# Mutating an antibody Fv against a cold shock domain protein

The starting design is an antibody Fv with these chains: VH: QVQLTESGPGLVAPSQSLSITCTVSGFSLSLSGVHWVRQPPGKGLEWLVVILRRRPNLYNSALKSRLSISKDNSKSQVFLKMNSLQTDDTAMYYCARRYKSSYWGQGTTLTVSS VL: DIELTQSPATLSVTPGDSVSLSCRASQSVKTFLHWYQQKSHESPRLLIKYISYLASGIPSRFSGSGSGTDFTLSINSVETEDFGMYFCQQIKYDSRTFGGGTKLEIK

Its target is a cold shock domain-containing protein from the bacterial candidate phyla: MKGIIKKLSENGFGFITPDNGGKDVFFHANDVADEGFKSLQEGDAVMFQMGESPKGPKATDVKVAGAETSAEAEAAPSEESSEE

Co-folded model of the target and the binder:
Amino acid sequence: MKGIIKKLSENGFGFITPDNGGKDVFFHANDVADEGFKSLQEGDAVMFQMGESPKGPKATDVKVAGAETSAEAEAAPSEESSEE
Amino acid sequence: QVQLTESGPGLVAPSQSLSITCTVSGFSLSLSGVHWVRQPPGKGLEWLVVILRRRPNLYNSALKSRLSISKDNSKSQVFLKMNSLQTDDTAMYYCARRYKSSYWGQGTTLTVSS
Amino acid sequence: DIELTQSPATLSVTPGDSVSLSCRASQSVKTFLHWYQQKSHESPRLLIKYISYLASGIPSRFSGSGSGTDFTLSINSVETEDFGMYFCQQIKYDSRTFGGGTKLEIK
């Protein structure tokens, strides 16, 4: 699934707004892949899987969308395939 | 699978500069950051720096003026430089990747001695 | 600068004992605290992330607890492979400080 980071808490959790128009999905810092939670910013485009916790549904395997290409290229969208 | 290997000069004179290379395999530097950590003989761990792909690098505040870090994604290498070495910079130097588990190199020893 | 104070400095135990290691931060690090193990002549390895989440491949006899400024690593029924050094690390602040370590040794 794809979504946008809506909130990042200083307490090591966040919420993703799914691109498909669902309710915001909770995630914990431990469920962030790659460079980890501290590398995320609000507004980042992410990919994730739906998972379960004792407190209900959560996002798992959270990672920046287009991980093979830099997220900076998305933030500066003059050319989607441009690296510089 | 994931491997990190440090290589450095071993012995350096005081006031000289350190250059250590971390060569990685099993993951891409364009997708993941790398940390440097050192350990003086018989002492604890000291975190030095992390190179990140999307964010400014983070530095040990006490050492920031002497540290620089860079990478070459095509060679899968990370480069640590430290200026103005003193004898108390003598340590084992590790590069590491943190993820669901941690991957650390075996370390390379630096001795700073006259 | 955040200071992490680990206590005790050394803990001598017999295999089968249960132990607790303390890490105290000079100011709140929220949930951004990790634990590492380092056996003699080995590289460190990650044990626990974000206070209480076991890293991949870590036995369930390890657990973590605490919040804010006071954190505990617990080992239920210490095994012989558990002897070595234990370090906490905070990653809340940019200068990602380690504690001074606790040595777990055989009595």
């Amino acid at each position: 699934m794809k979504g946008i980071i809506k909130k990042l808490s200083e307490n090591g959790f966040g919420f993703i707004t799914p691109d498909n128009g669902g309710k915001d999905v909770f995630f914990h810092a431990n469920d962030v892949a790659d460079e980890g939670f501290k590398s995320l910013q609000e507004g980042d485009a992410v990919m994730f899987q739906m998972g379960e916790s004792p407190k209900g549904p959560k996002a798992t395997d959270v990672k920046v969308a287009g991980a093979e290409t830099s997220a900076e290229a998305e933030a500066a969208p003059s050319e989607e395939s441009s690296e510089e | 699978q994931v491997q990190l290997t440090e290589s450095g000069p071993g012995l350096v004179a005081p006031s000289q500069s350190l250059s250590i290379t971390c060569t990685v395999s099993g993951f891409s530097l364009s997708l993941s950051g790398v940390h440097w950590v050192r350990q003086p003989p018989g002492k604890g761990l000291e975190w030095l720096v992390v190179i990140l792909r999307r964010r400014p690098n983070l530095y040990n505040s006490a050492l920031k003026s002497r540290l620089s870090i860079s990478k070459d994604n095509s060679k899968s290498q990370v480069f640590l430089k430290m200026n103005s070495l003193q004898t108390d910079d003598t340590a084992m130097y590790y590069c590491a990747r943190r993820y669901k588990s941690s991957y650390w190199g075996q370390g390379t020893t630096l001795t700073v001695s006259s | 600068d955040i200071e992490l104070t680990q206590s005790p400095a050394t803990l001598s135990v017999t295999p089968g004992d249960s132990v607790s290691l303390s890490c105290r931060a000079s100011q709140s690090v929220k949930t951004f605290l990790h634990w590492y193990q380092q056996k003699s002549h080995e590289s460190p390895r990650l044990l626990i992330k974000y206070i209480s989440y076991l890293a991949s491949g870590i036995p369930s006899r390890f657990s973590g607890s605490g919040s804010g400024t006071d954190f505990t690593l617990s080992i239920n029924s210490v095994e012989t492979e558990d002897f070595g050094m234990y370090f906490c690390q905070q990653i809340k602040y940019d200068s990602r400080t380690f504690g001074g370590g606790t040595k777990l040794e055989i009595k």

All structures and binding outcomes here are computed predictions, not measurements. Numbering is sequential along each chain, and antibody residues are marked heavy or light.

The heavy chain gathers around target Glu35, which hydrogen-bonds to the backbone of heavy Gly33 and Arg53 and rests against heavy Leu52. In the light chain, CDR-L1 meets target Glu10 to Gly12, Phe37 and Lys38, while CDR-L2 covers target His28 to Asn30. Each round mutates the best design so far, called the parent.

## Round 1: light Y50M

Q: What is the predicted binding consequence of light Y50M?

A: Decline, and a large one. Light Tyr50 in CDR-L2 lies against target His28, Ala29 and Asn30. With methionine, the antibody cannot be placed reliably, suggesting that a flexible chain is a poor substitute for the flat ring.

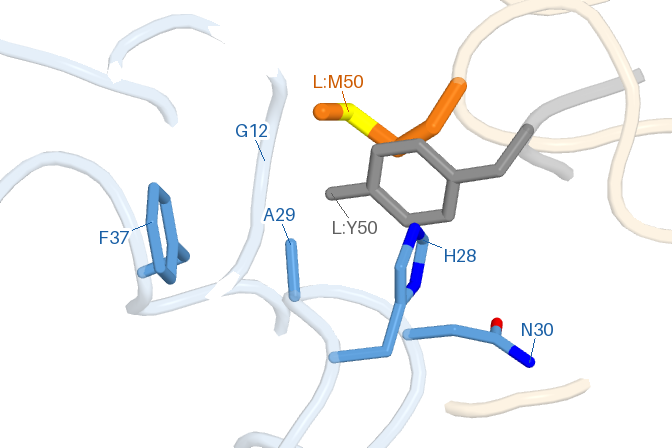
Light Y50M, with the old side chain gray, the new one orange, and target residues including His28, Ala29 and Asn30 blue. The close-ups each come from a single predicted structure, whose polar contacts are dashed; the discussion ignores those that don't recur across predictions.

## Round 2: heavy V34I

Q: Would heavy V34I tighten or loosen the modelled grip?

A: Neither, likely. This CDR-H1 position makes no lasting target contact as valine or isoleucine, so the extra carbon appears to add little. The pose shifts, and the parent stays.

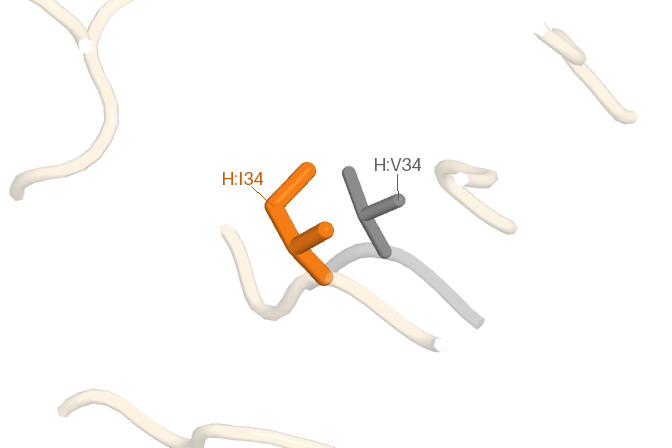
Heavy V34I, with no target residue near enough to show.

## Round 3: light T31Y

Q: Which is predicted to bind more strongly, light T31Y or the parent?

A: The parent, by far. Light Thr31 in CDR-L1 touches target Asn11 and hydrogen-bonds to its backbone. The tyrosine variant finds no dependable binding position, perhaps because the ring is too bulky so near the target's backbone.

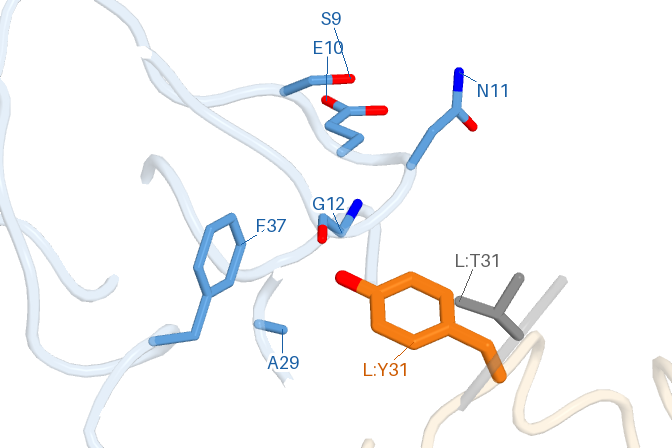
Light T31Y beside target Glu10, Asn11 and Gly12.

## Round 4: light Y50F + light I91K

Q: Is light Y50F + light I91K predicted to be beneficial, detrimental or neutral?

A: Strongly detrimental. Light Tyr50 loses its hydroxyl, while light Ile91 in CDR-L3, which only grazes target Lys38, becomes positively charged. No convincing complex emerges. The missing hydroxyl or repulsion between the lysines could be responsible, but the pair cannot tell us which.

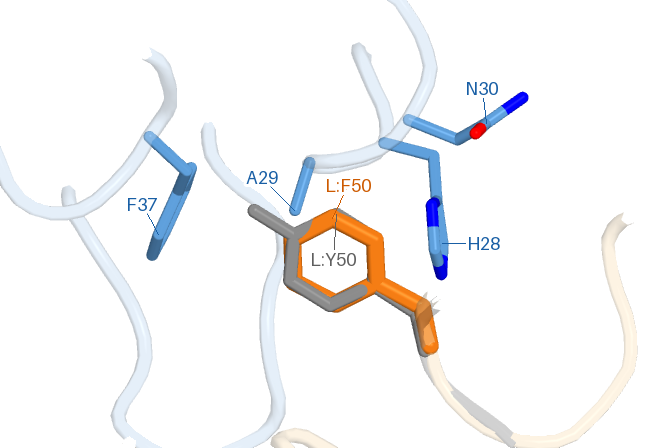
Light Y50F overlaid on the parent's pose, near target His28, Ala29 and Asn30.

## Round 5: heavy L31W + light T31Y

Q: What verdict describes the expected effect of heavy L31W + light T31Y on binding?

A: Decline, a steep one. Large rings replace heavy Leu31, against target Glu68, and light Thr31, against target Asn11, and the placement becomes uncertain. Light T31Y does this alone, so the tryptophan's effect is unknown.

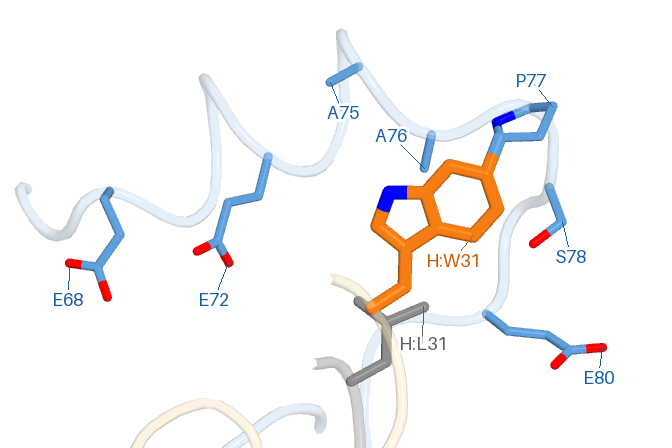
Heavy L31W near target Glu68, Glu72 and Ala75.

## Round 6: light Y50E + light Y53N

Q: Is light Y50E + light Y53N expected to tighten or loosen the grip?

A: Loosen it greatly. Both CDR-L2 tyrosines lean on target His28 and Asn30, and without them the antibody has no settled position. The smaller polar replacements probably cannot supply the same broad surface, though their separate costs are unknown.

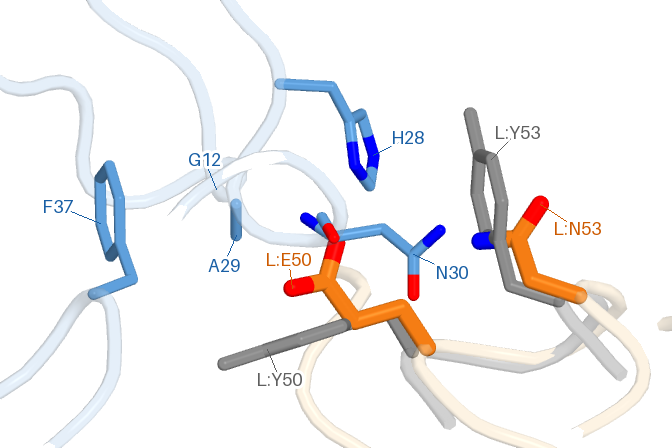
Light Y50E + light Y53N overlaid on the parent's pose, beside target His28, Ala29 and Asn30.

## Round 7: heavy S30G + heavy S32Y

Q: How does heavy S30G + heavy S32Y rank against the parent in predicted binding?

A: The parent appears much stronger. In CDR-H1, heavy Ser30 has no regular target contact and heavy Ser32 merely brushes target Glu35, yet the variant cannot be placed reliably. These contacts do not explain the drop. Glycine may loosen the loop, or tyrosine may crowd it.

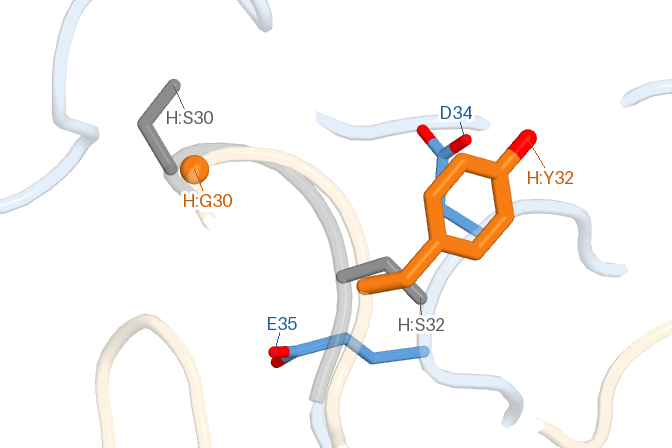
Heavy S30G + heavy S32Y overlaid on the parent's pose, near target Asp34 and Glu35.

## Round 8: heavy L31S + light F32N

Q: Which label fits the prediction for heavy L31S + light F32N: beneficial, detrimental or neutral?

A: Severely detrimental. Light Phe32 in CDR-L1 nestles against target Gly12, Phe37 and Lys38, and heavy Leu31 touches target Glu68. Making both small and polar leaves no trustworthy pose, plausibly through lost nonpolar packing at either site.

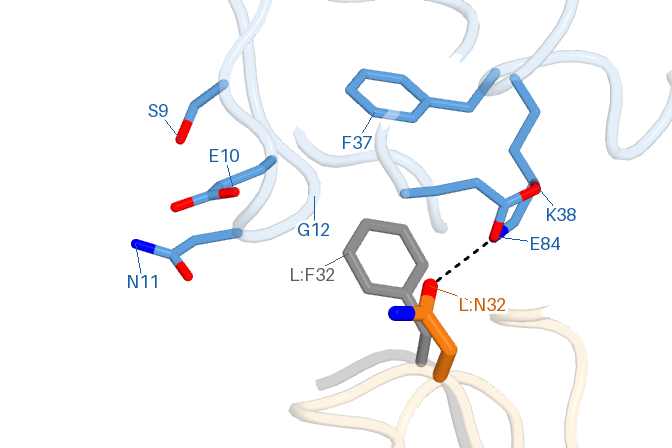
Light F32N beside target Gly12, Phe37 and Lys38.

## Round 9: light Y93S

Q: What does light Y93S mean for computed binding?

A: Improvement. Neither residue at this CDR-L3 position holds a target contact, so the benefit is probably indirect. As the pose shifts, heavy His35 meets target Glu83 and heavy Arg54 gains a backbone hydrogen bond to target Glu35, while heavy Tyr99 leaves target Asp34. This variant becomes the parent.

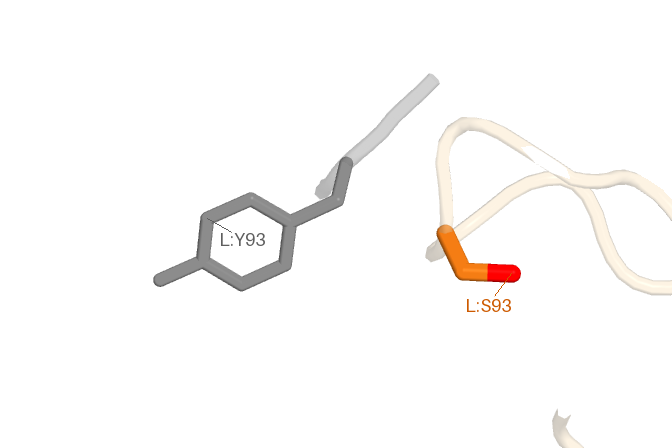
Light Y93S, with no target residue close enough to draw.

## Round 10: light Y50H

Q: Would light Y50H tighten or loosen the predicted hold?

A: Loosen it. Histidine still touches target Ala29 and Asn30 but misses His28, suggesting that the smaller ring covers too little. The pose also moves: the heavy chain picks up contacts with target Val64 and Asp34, but loses target Glu68 and the previous round's gains. The parent stays.

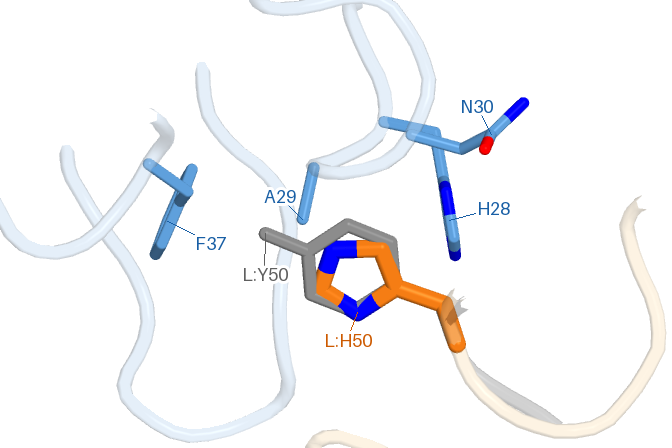
Light Y50H beside target His28, Ala29 and Asn30.

## Round 11: heavy Y99S + light Y53L

Q: Which has the stronger modelled binding, heavy Y99S + light Y53L or the parent?

A: The parent, by a wide margin. Heavy Tyr99 in CDR-H3 rests on target Ala33 and Glu80, and light Tyr53 on target His28 and Asn30. Removing both rings leaves the complex ill-defined, and either loss could be the cause.

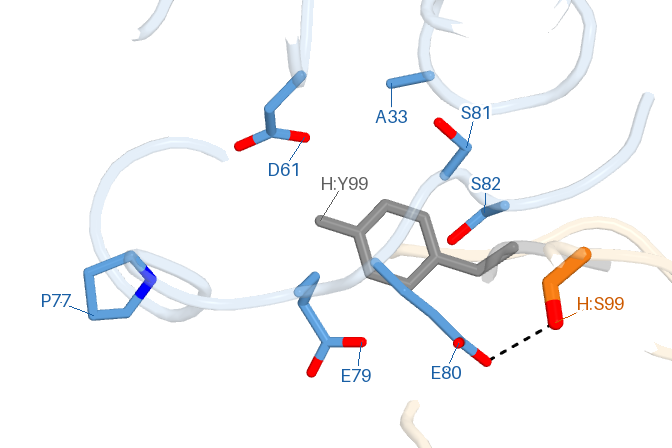
Heavy Y99S near target Ala33, Glu80 and Ser81.

## Round 12: heavy R53S + light T31I

Q: Is the computed effect of heavy R53S + light T31I beneficial, detrimental or neutral?

A: Highly beneficial. In CDR-H2, heavy Ser53 gives up arginine's salt bridge to target Asp34, keeps the backbone hydrogen bond to target Glu35, and replaces packing there with another hydrogen bond. Light Ile31 trades threonine's bond to the target backbone for packing against target Asn11 and Gly12. The pose shifts, shedding heavy-chain contacts that include target Glu68 and Glu80.

A small hydroxyl may suit the glutamate, and isoleucine may fit where tyrosine seems too large, but neither mutation can be credited alone. Both join light Y93S in the new parent.

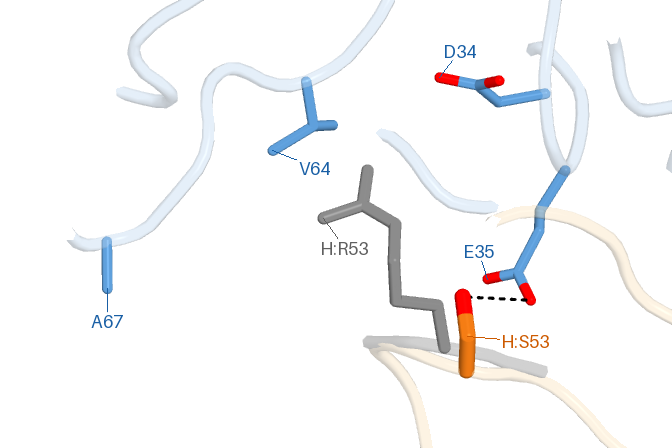
Heavy R53S beside target Asp34 and Glu35.

## Round 13: light F32L

Q: Which verdict sums up the predicted binding change for light F32L?

A: Decline, a sharp one. Light Phe32 contacts target Phe37 and Lys38, whereas leucine reaches only the lysine. The altered pose adds a backbone hydrogen bond from light Ile91 to that lysine but also brings positive light Arg96 near it. Lost aromatic contact and charge repulsion may both contribute.

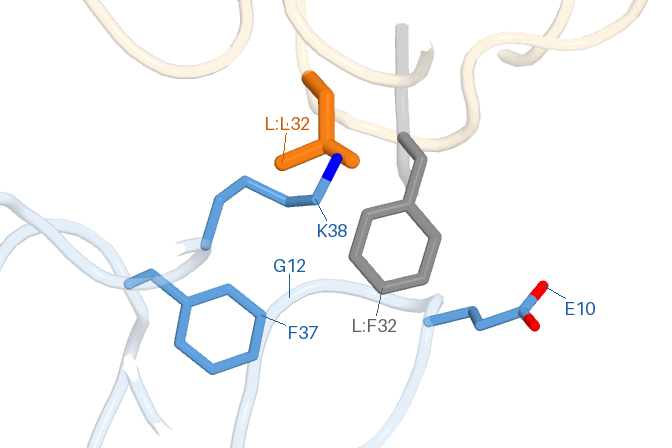
Light F32L beside target Phe37 and Lys38.

## Round 14: heavy S28N

Q: Does heavy S28N tighten or loosen the modelled grip?

A: Probably neither. The pose shifts, but neither serine nor asparagine at this CDR-H1 position engages the target consistently. The mutation is not carried forward.

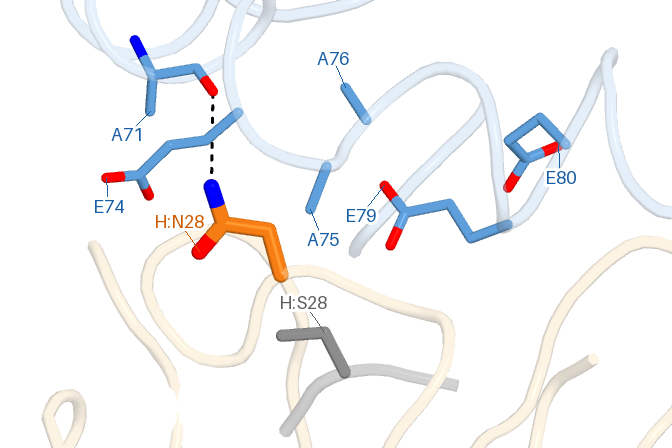
Heavy S28N with target Glu74, Ala75 and Glu79.

## Round 15: light F32K + light H34Y

Q: Between light F32K + light H34Y and the parent, which is expected to bind more strongly?

A: The parent, by a long way. Lysine replaces the ring against target Phe37 and could repel target Lys38. Light His34 has no stable target contact, though enlarging it might disturb its neighbors. With no credible pose for the variant, these explanations remain guesses.

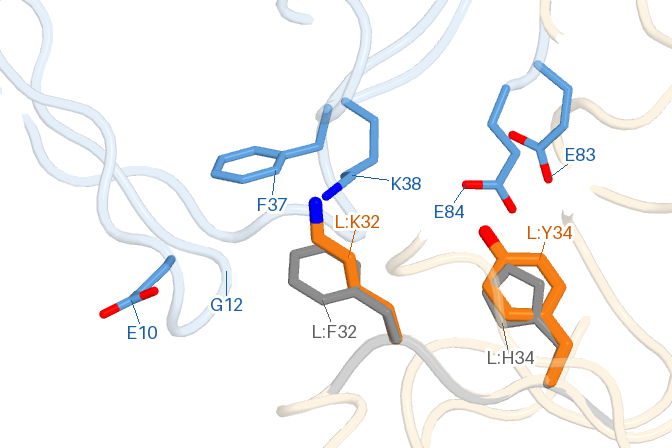
Light F32K + light H34Y overlaid on the parent's pose, near target Phe37 and Lys38.

## Round 16: light F32Q

Q: Beneficial, detrimental or neutral: what is predicted for light F32Q?

A: Very detrimental. Glutamine loses target Phe37 and only skims target Lys38. The pose moves and light Ile91 again gains a backbone hydrogen bond to that lysine, apparently too little to compensate. Since nonpolar and polar replacements both fare badly, the ring itself seems to matter.

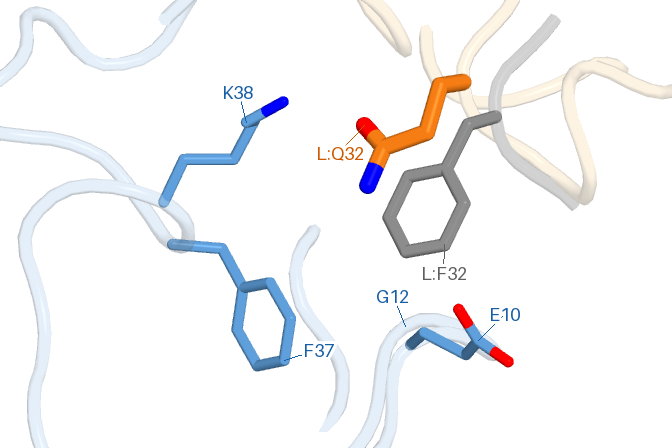
Light F32Q beside target Phe37 and Lys38.

## Round 17: heavy S32V

Q: What binding change is predicted for heavy S32V?

A: None. Serine brushes target Glu35 and Ser81, and after a pose shift valine brushes target Asp34 and Glu35. Such marginal contacts seem to tolerate either compact side chain. The parent stays.

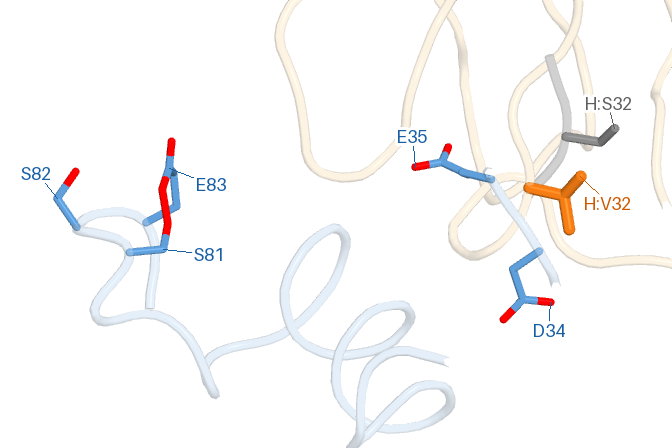
Heavy S32V near target Asp34, Glu35 and Ser81.

## The best design and what the target wants

The best design carries heavy R53S + light T31I + light Y93S. It is predicted to bind far better than the start, with moderate confidence in its interface.

Its sequence: VH: QVQLTESGPGLVAPSQSLSITCTVSGFSLSLSGVHWVRQPPGKGLEWLVVILSRRPNLYNSALKSRLSISKDNSKSQVFLKMNSLQTDDTAMYYCARRYKSSYWGQGTTLTVSS VL: DIELTQSPATLSVTPGDSVSLSCRASQSVKIFLHWYQQKSHESPRLLIKYISYLASGIPSRFSGSGSGTDFTLSINSVETEDFGMYFCQQIKSDSRTFGGGTKLEIK

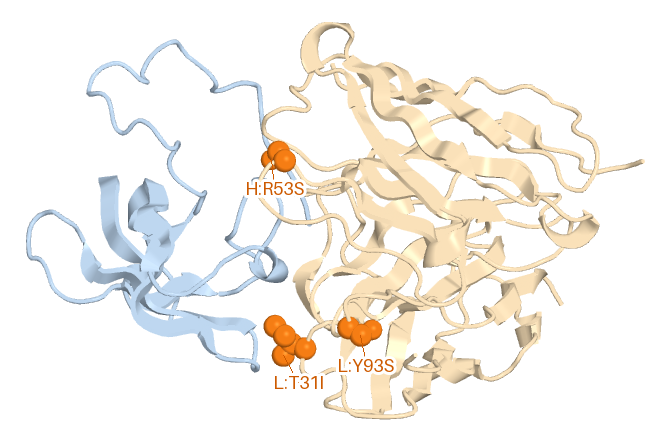
The final complex, with the target pale blue, the antibody pale orange, and side chains changed from the start as orange spheres.

The predictions favor aromatic anchors in the light chain: Phe32 against target Phe37 and Lys38, and Tyr50 against target Ala29 and Asn30. Light Tyr53 and heavy Tyr99 also supply packing, though they are tested only in paired mutations. Heavy Arg55, which ends with a salt bridge to target Asp44, is untested.

They also favor a small hydrogen-bonding residue at heavy 53, facing target Glu35, together with a branched nonpolar one at light 31, against target Asn11 and Gly12. Serine is preferred to tyrosine at light 93, despite making no lasting contact. The predictions argue against tyrosine at light 31, shrinking or removing the anchor rings and, more tentatively, placing positive charge near target Lys38.